The target is a DUF4829 domain-containing protein from Desulforhabdus, or possibly one domain of it. Its binding site spans several helices and their adjoining loops, mixing nonpolar side chains with charged ones.

Target sequence: MSLIFILLLFSVSCATINKPKNDEKSLLIAVQGFLKAMKWEEYKIASVWVAPSAKEDFWKNIDRFQGKLHLLDYEIRDIGFQNPNPTKTVLLRCRYYSTSDPELRTKTLHQKWVFSVSPEGWQVLEPDLGGFLSEQP

Starting design, a 66-residue minibinder: SMKDKLVDAAVQAYMYGMYYLLENGIEDEYIKDLLYELLKFILEQLGYSDDDDDDDDDDDDDYYYN

Structure prediction before any mutation:
């Protein structure tokens, strides 16, 4: 109820104070949204944060991932925002298991993110999902 | 293109709400989950759900990857 009212107030303000921000907080939120969608296996929703140039590779890896690997938890270990490179490296510690071997495993992903102008906002250029697959024996 | 703009707007609204919570130190997980569920609901209305038996006609593009 009150959340809907808050959203209406936000839409009135959106043009002046709600511009997507090229800052560390916005990157953190985008990464968390992407990983939350990945954890819930809602890959179409996750794709809203995937850069257009990376979508083909993303879906290719999802075809190998889906039904076989399950993300249990994630922790953002580092965001290299002080790097002047427009592409920011995000280190993620992920806990996951496979259907064929349900022992919990841990992997650190090295993702590359960029602040885009179309669509405006943070997007992952290199999700690094292949790292999960390379550790399958 | 209209659907793409609506998707972008829904994502921007989600990002704004999460940014507001972070800026104000609000750590309530129920509110964060509600924002995510609202985004999910809106995107699903815009066709971001699992394919069901929706429209083979629209899916005749062999590429999808298109």
């Amino acid at each position: 109820m009150s959340l809907i009212f808050i959203l209406l107030l936000f839409s009135v303000s959106c043009a002046t104070i709600n511009k997507p921000k090229n800052d560390e907080k916005s990157l953190l939120i985008a990464v968390q949204g992407f990983l939350k969608a990945m954890k819930w296996e809602e890959y179409k929703i996750a794709s809203v944060w995937v850069a257009p140039s990376a979508k083909e590779d993303f879906w290719k890896n999802i075809d190998r991932f889906q039904g076989k690997l399950h993300l249990l938890d994630y922790e953002i270990r580092d965001i290299g925002f002080q790097n002047p490179n427009p592409t920011k490296t995000v280190l993620l510690r992920c806990r996951y298991y496979s259907t064929s071997d349900p022992e919990l495993r841990t992997k650190t992903l090295h993702q590359k993110w960029v602040f885009s102008v179309s669509p405006e906002g943070w997007q992952v250029l290199e999700p690094d999902l292949g790292g999960f697959l390379s550790e399958q024996p | 293109s209209m659907k793409d703009k609506l998707v972008d707007a829904a994502v921007q609204a989600y990002m704004y709400g999460m940014y507001y919570l972070l800026e104000n130190g609000i750590e309530d997980e129920y509110i964060k989950d509600l924002l995510y569920e609202l985004l999910k609901f809106i995107l699903e209305q815009l066709g971001y759900s699992d394919d069901d038996d929706d429209d083979d006609d629209d899916d005749d593009d062999d590429y999808y990857y298109n």

Nothing here has been measured: every structure and every outcome is a computed prediction.

At the start, the binder's first helix lies against target Ile29, Trp49 and the stretch from Asn18 to Ser26. Its second helix and the following loop meet target Lys36, Glu42, Lys44 and Ile45. Each step makes replacements in the binder and is compared with the baseline, the best design so far.

Q: Binder Asp8 grazes target Pro119, Leu43 rests on target Ile45, and Asp51 has no steady partner. What do D8N, L43Y and D51W do?

A: The variant is predicted to bind far worse, with no reliable pose. Tyrosine may fit poorly against target Ile45, but the step also removes two negative charges, so the cause is uncertain.

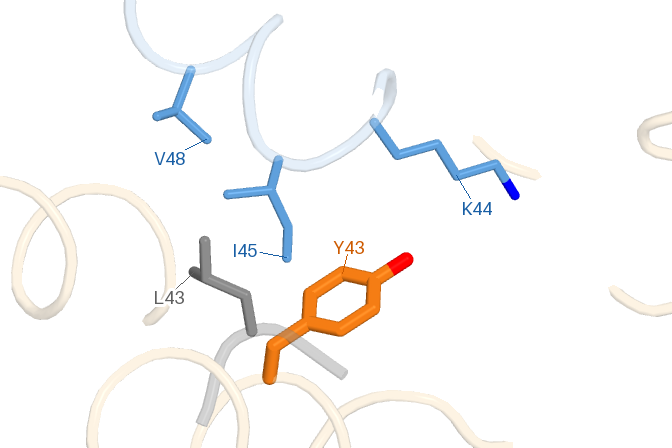
L43Y with target Lys44, Ile45 and Val48; in close-ups the old side chain is gray, the new one orange and the target's residues blue. Dashes in these pictures mark polar contacts in a single prediction; some don't hold up in repeat predictions, and the text doesn't count them.

Q: Binder Met15 packs against target Ile29 and Ala30, Glu37 lacks a lasting contact, and the Ser49 backbone hydrogen-bonds to target Lys44. How do M15Q, E37M and S49L fare?

A: Predicted binding is about the same, and the baseline stays. In a shifted pose, Gln15 keeps target Ile29 and hydrogen-bonds to target Trp49, Leu49 lies against target Lys44 and Ile45, and Met37 finds no partner. Binder Tyr19 loses its packing with target Asp23, so gains and losses may cancel.

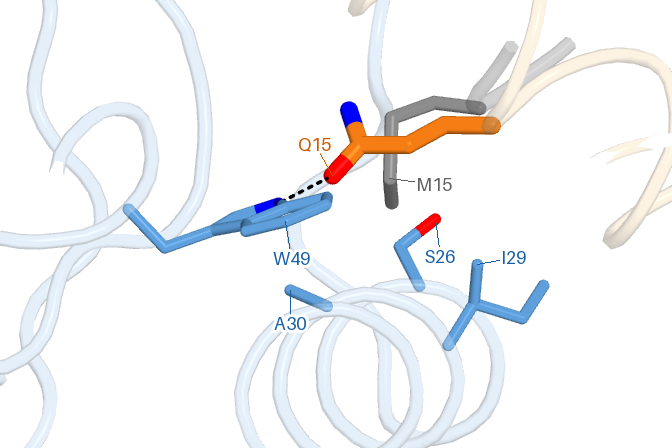
M15Q with target Ser26, Ile29, Ala30 and Trp49.

Q: Binder Leu6 makes no steady contact, Gln12 sits on target Pro20, and Tyr16 on target Asn18. What follows from L6K, Q12N and Y16A?

A: This design is a better predicted binder and becomes the baseline, carrying all three replacements forward. Asn12 keeps target Pro20, Ala16 skims target Ser13, and Lys6 has no partner. The pose shifts, bringing binder Ala13 and Leu38 onto target Phe10 and binder Leu34 onto target Ile6, while binder Glu23 loses its salt bridge to target Lys25. Smaller side chains may let the target's nonpolar first helix come closer, though no single replacement can be credited.

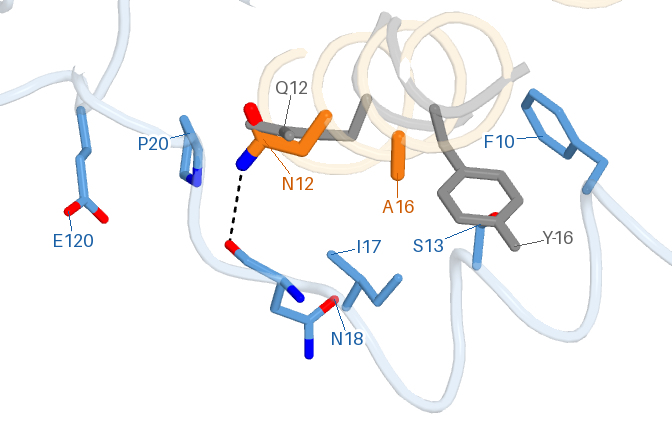
Q12N and Y16A with target Phe10, Ser13, Asn18 and Pro20.

Q: Binder Met18 leans on target Ile29, and Ile31 on target Ile6. What happens with M18Y and I31V?

A: The result is expected to be a much weaker binder, and it cannot be placed confidently. A rigid ring may suit target Ile29 less than flexible methionine, or the shorter valine may loosen packing.

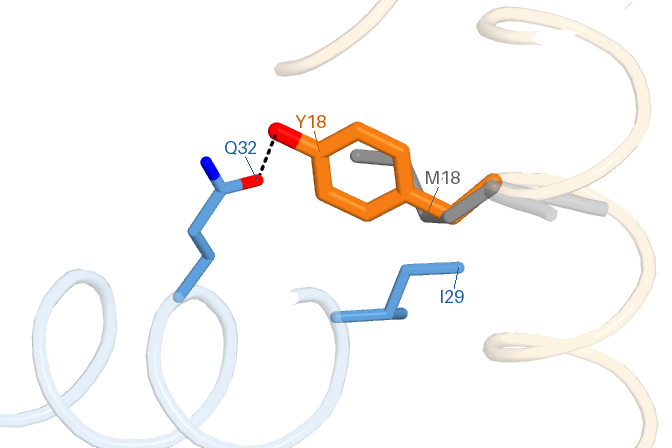
M18Y with target Ile29 and Gln32.

Q: Binder Ala10 just reaches target Phe10, while Val11 nestles against target Val48 and Trp49. What is the effect of A10K and V11I?

A: Binding is predicted to be far worse, with no dependable pose. Both replacements add bulk near nonpolar target residues, and lysine adds a charge that could be costly to bury.

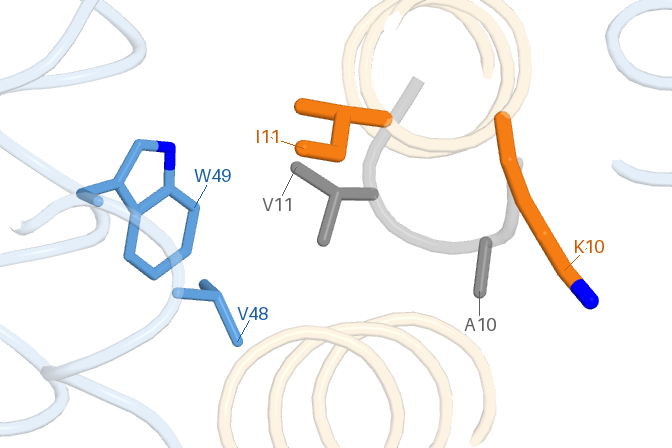
V11I and A10K with target Val48 and Trp49.

Q: Binder Ala10 and Leu21 brush target Phe10 and Leu9 respectively, and Asp33 forms a salt bridge with target Lys36. What about A10R, L21A and D33Y?

A: They give a far poorer predicted binder whose placement is uncertain. Position 10 again receives a long, charged side chain, but losing the salt bridge or the leucine could matter as much.

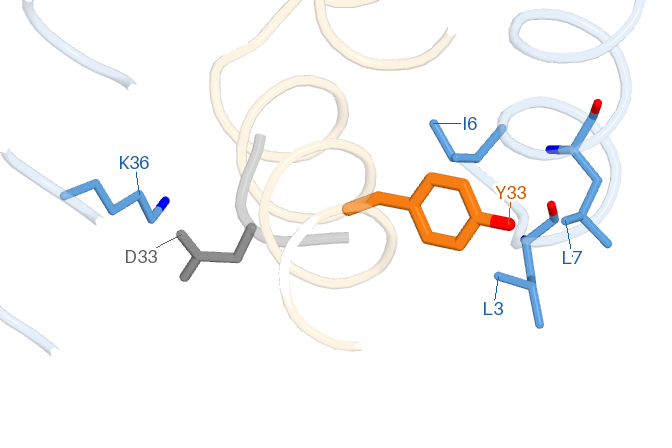
D33Y with target Leu3, Ile6, Leu7 and Lys36.

Q: Binder Glu23 makes slight contact with target Lys25, and Lys40 packs against target Glu42 in a salt bridge. Where do E23L and K40Y lead?

A: The design is predicted to bind much worse, and no convincing pose emerges. Each replacement removes a charge facing an opposite one; the Lys40 pairing, being the closer, is plausibly the greater loss.

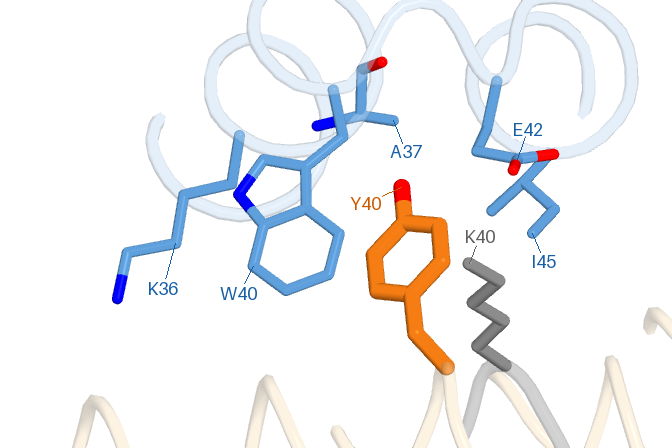
K40Y with target Trp40, Glu42 and Ile45.

Q: Binder Met15 sits among target Ser26, Ile29, Ala30 and Trp49. Gly17 grazes target Leu9 and Ser13, and Asp50 target Lys44. How do M15Y, G17R and D50E turn out?

A: A much weaker binder is expected, with no trustworthy pose. Tyrosine may overfill the space around methionine, and arginine may crowd the target's first helix.

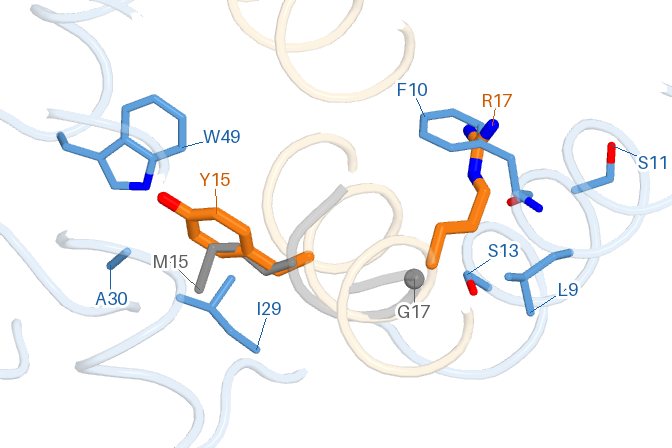
M15Y and G17R with target Leu9, Ser13, Ile29 and Trp49.

Q: With binder Met15 and Gly17 making those same contacts, what do M15Q and G17A do?

A: The variant is predicted to bind about as well, and neither replacement is kept. Gln15 packs against target Ile29 and Ala30 and hydrogen-bonds to target Trp49. Ala17 meets target Leu9, and its backbone hydrogen-bonds to target Ser13. Glutamine resembles methionine in length and alanine adds only a methyl group, which probably explains the tolerance.

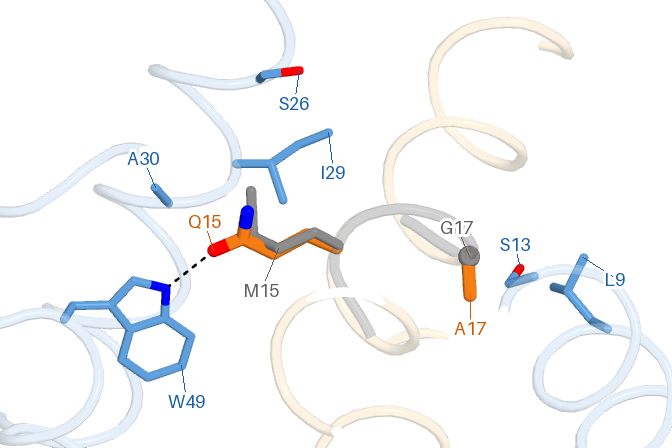
M15Q and G17A with target Leu9, Ser13, Ile29, Ala30 and Trp49.

Q: Binder Met18 and Leu22 both touch target Ile29, Leu22 also meets target Lys25, and Leu43 covers target Ile45. What comes of M18L, L22D and L43H?

A: This is a far poorer predicted binder, lacking a credible pose. Aspartate and histidine put polar groups against target isoleucines, which likely costs hydrophobic packing.

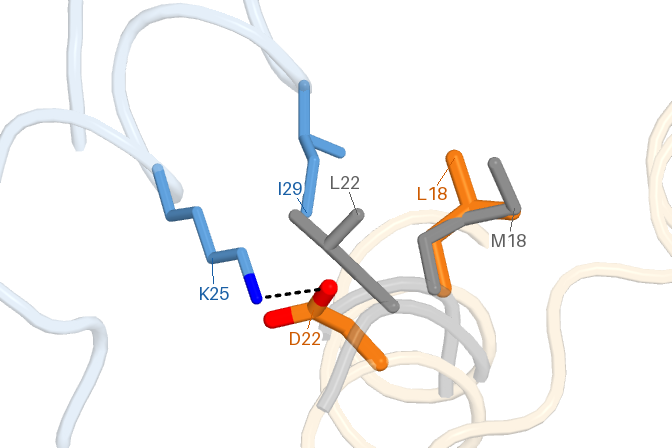
L22D and M18L with target Lys25 and Ile29.

Q: Binder Gly17 lightly touches target Leu9 and Ser13, as Lys32 does target Lys36. What changes with G17N and K32T?

A: The design is predicted to bind worse and adopts a different pose. Asn17 now packs against target Ile29 and Trp49 and hydrogen-bonds to the backbone of that isoleucine, while Thr32 has no steady contact. The original arrangement may lack room for much more than alanine at position 17.

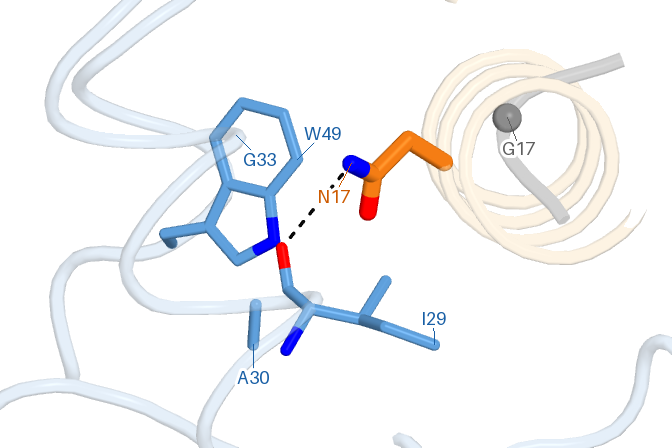
G17N with target Ile29, Ala30, Gly33 and Trp49.

Q: Binder Tyr19 packs against target Lys21, Asp23, Lys25, Ser26 and Ile29, hydrogen-bonding to the aspartate. Ala16 skims target Ser13, and Leu43 rests on target Ile45. How do A16I, Y19F and L43I fare?

A: The variant is expected to be a far weaker binder, with its pose unresolved. Phenylalanine lacks the hydroxyl for that hydrogen bond, and isoleucine, which branches close to the backbone, may sit awkwardly at either helical position.

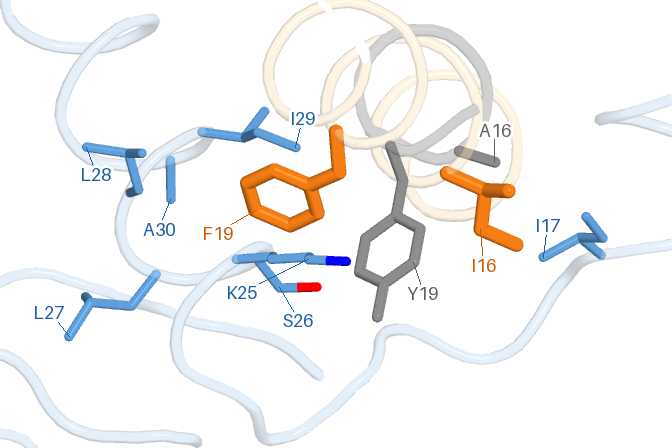
Y19F and A16I with target Ile17, Lys25, Ser26 and Ile29.

Q: Binder Tyr19 hydrogen-bonds to target Asp23, and binder Asp33 pairs with target Lys36. What results from Y19W and D33G?

A: Predicted binding is much worse, and the binder has no clear placement. Tryptophan is larger than tyrosine and holds its hydrogen-bond donor elsewhere, while glycine gives up the salt bridge and tends to destabilize helices. Either could be responsible.

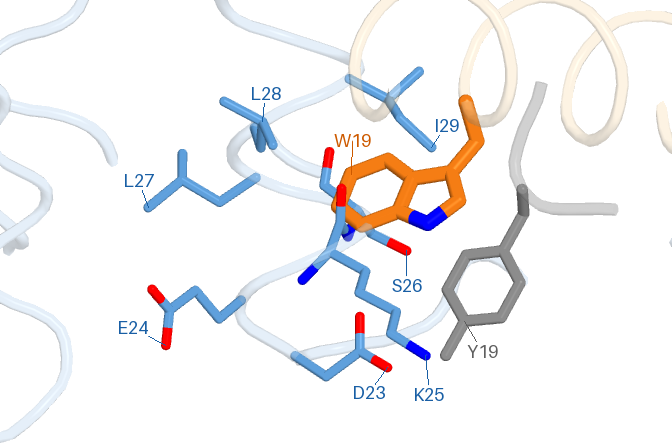
Y19W with target Asp23, Lys25, Ser26 and Ile29.

Q: Binder Ile31 lies against target Ile6, and Lys40 pairs with target Glu42. What do I31E and K40M bring?

A: They make a much poorer predicted binder with no reliable pose. Methionine approximates lysine's shape without its charge, and glutamate puts a charge at a nonpolar contact, so both seem chemically mismatched.

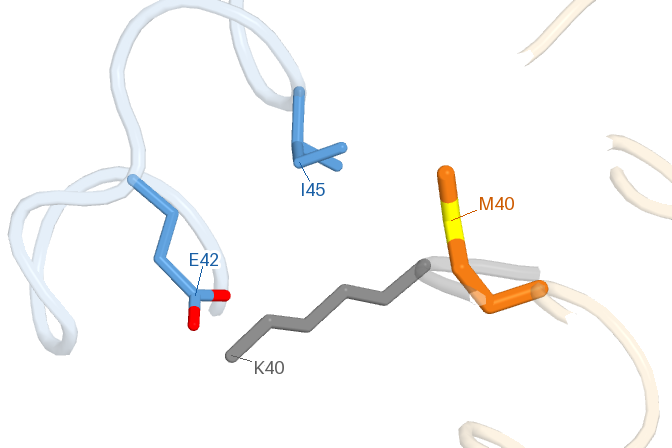
K40M with target Glu42 and Ile45.

Q: Binder Tyr19 spans target residues from Lys21 to Ile29, Ile31 meets target Ile6, and Lys40 bridges to target Glu42. What happens under Y19Q, I31Q and K40R?

A: The design is predicted to bind worse. Arg40 keeps the salt bridge and adds target Ile45, but Gln19 retains only target Ile29 and Gln31 has no steady partner. Binder Leu34 and Ile42 also lose target Ile6 and Phe10, respectively. Lost packing is a likelier cause than the arginine.

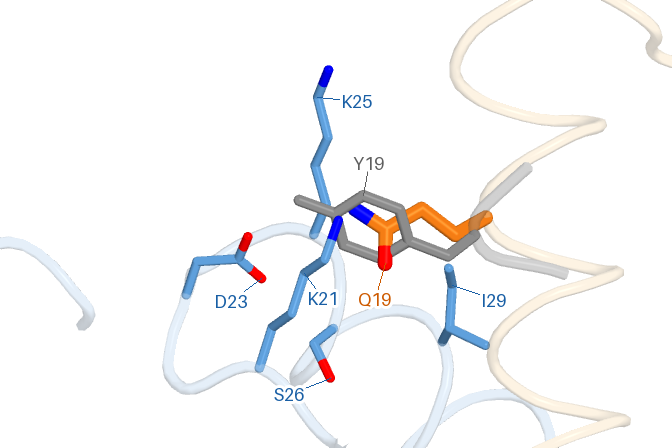
Y19Q with target Lys21, Asp23, Lys25, Ser26 and Ile29.

Q: Binder Ala16 grazes target Ser13, Leu34 packs against target Ile6, and Ser49 brushes target Lys44. What is the outcome of A16V, L34H and S49P?

A: A far weaker binder is expected, and no pose is convincing. Valine suits helices less than alanine, histidine makes a nonpolar contact more polar, and proline constrains the loop; their effects cannot be separated.

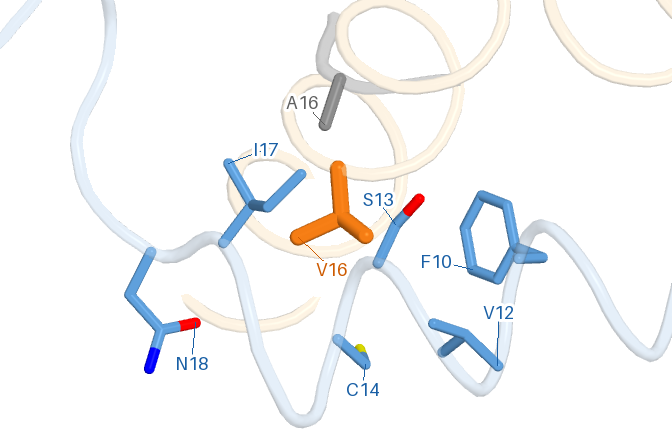
A16V with target Phe10, Ser13, Ile17 and Asn18.

Q: Binder Tyr19 bonds to target Asp23, Leu34 touches target Ile6, and Lys40 pairs with target Glu42. How do Y19H, L34F and K40Y perform?

A: The variant is predicted to bind far worse and cannot be positioned with confidence. Histidine may be too short to reach target Asp23, phenylalanine adds bulk, and tyrosine cannot form the salt bridge.

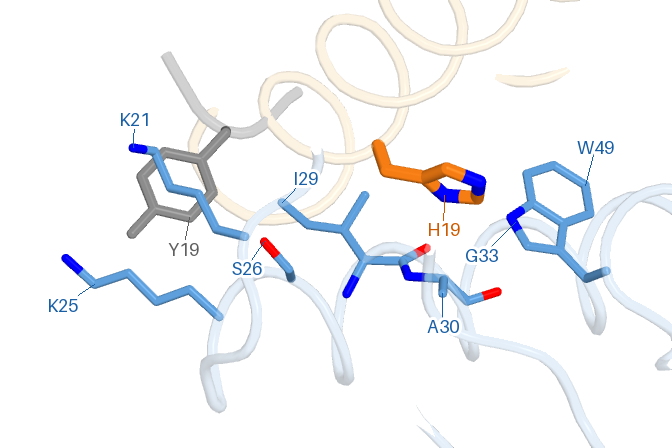
Y19H with target Lys21, Lys25, Ser26 and Ile29.

Q: Binder Ala16 lies at the edge of target Ser13, and Lys40 against target Glu42. What follows from A16V and K40H?

A: This too is a far poorer predicted binder without a dependable pose. Histidine is short and mostly uncharged, a likely poor substitute for lysine. Position 16 holds a large tyrosine in the starting design, so any trouble with valine may reflect branching more than size.

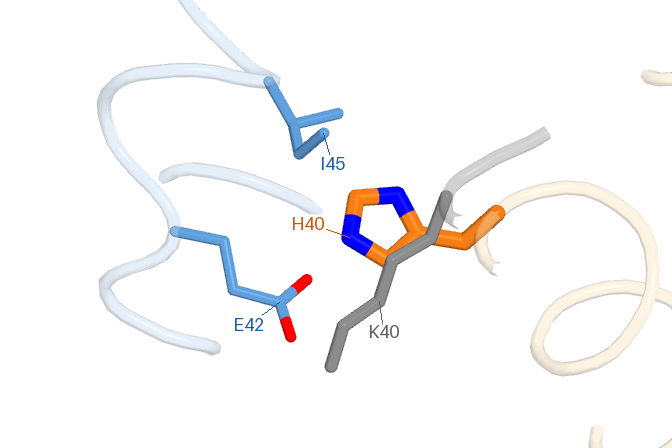
K40H with target Glu42 and Ile45.

Q: Binder Ile42 packs against target Phe10, and Ser49 only just meets target Lys44. What do I42T and S49L do?

A: The design is expected to be a stronger binder and becomes the baseline, keeping both replacements. Thr42 has no steady contact, while Leu49 packs against target Lys44 and Ile45. Binder Glu23 regains its salt bridge with target Lys25, Lys40 reaches target Ile45, and Tyr48 hydrogen-bonds to target Ser47. Leucine plausibly extends the nonpolar contact, yet S49L brought no net gain earlier with different companions, so the credit stays with the pair.

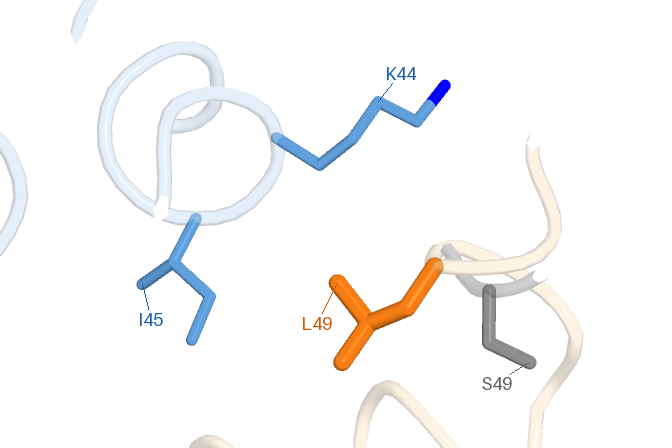
S49L with target Lys44 and Ile45.

The best design overall carries L6K, Q12N, Y16A, I42T and S49L. It is predicted to bind far better than the starting design, with a confidently modelled interface.

Final sequence: SMKDKKVDAAVNAYMAGMYYLLENGIEDEYIKDLLYELLKFTLEQLGYLDDDDDDDDDDDDDYYYN

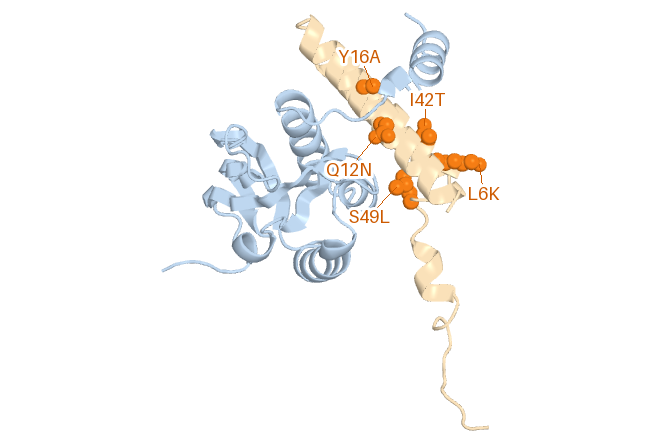
The final complex, with the target pale blue, the binder pale orange and side chains that differ from the start as orange spheres.

What does this target want? Replacements always come in groups here, so preferences at single positions are inferences. On the binder's first helix, the predictions favor nonpolar Val11 and aromatic Tyr14 against target Trp49, with Met15, Met18 and Leu22 around target Ile29; glutamine is also tolerated at 15. Tyr19 supplies both broad packing and a hydrogen bond to target Asp23. Small residues appear to suit positions 10, 16 and 17, near the target's first helix.

Further along the binder, the predictions favor Tyr36 lying across target Lys36, Ala37, Trp40, Glu42 and Ile45, leucines at 43 and 49 against target Ile45, and Tyr48 by target Lys44 and Val48. They also favor complementary charges: binder Glu23 with target Lys25, binder Asp33 with target Lys36, and a long, positive side chain at 40 with target Glu42.

The changes to avoid, judging by the poorer predicted binders, are replacing Tyr19, removing the charge at 33 or 40, placing long charged residues at 10 or 17, using valine or isoleucine at 16, and putting polar groups at the packing positions 22, 31, 34 and 43.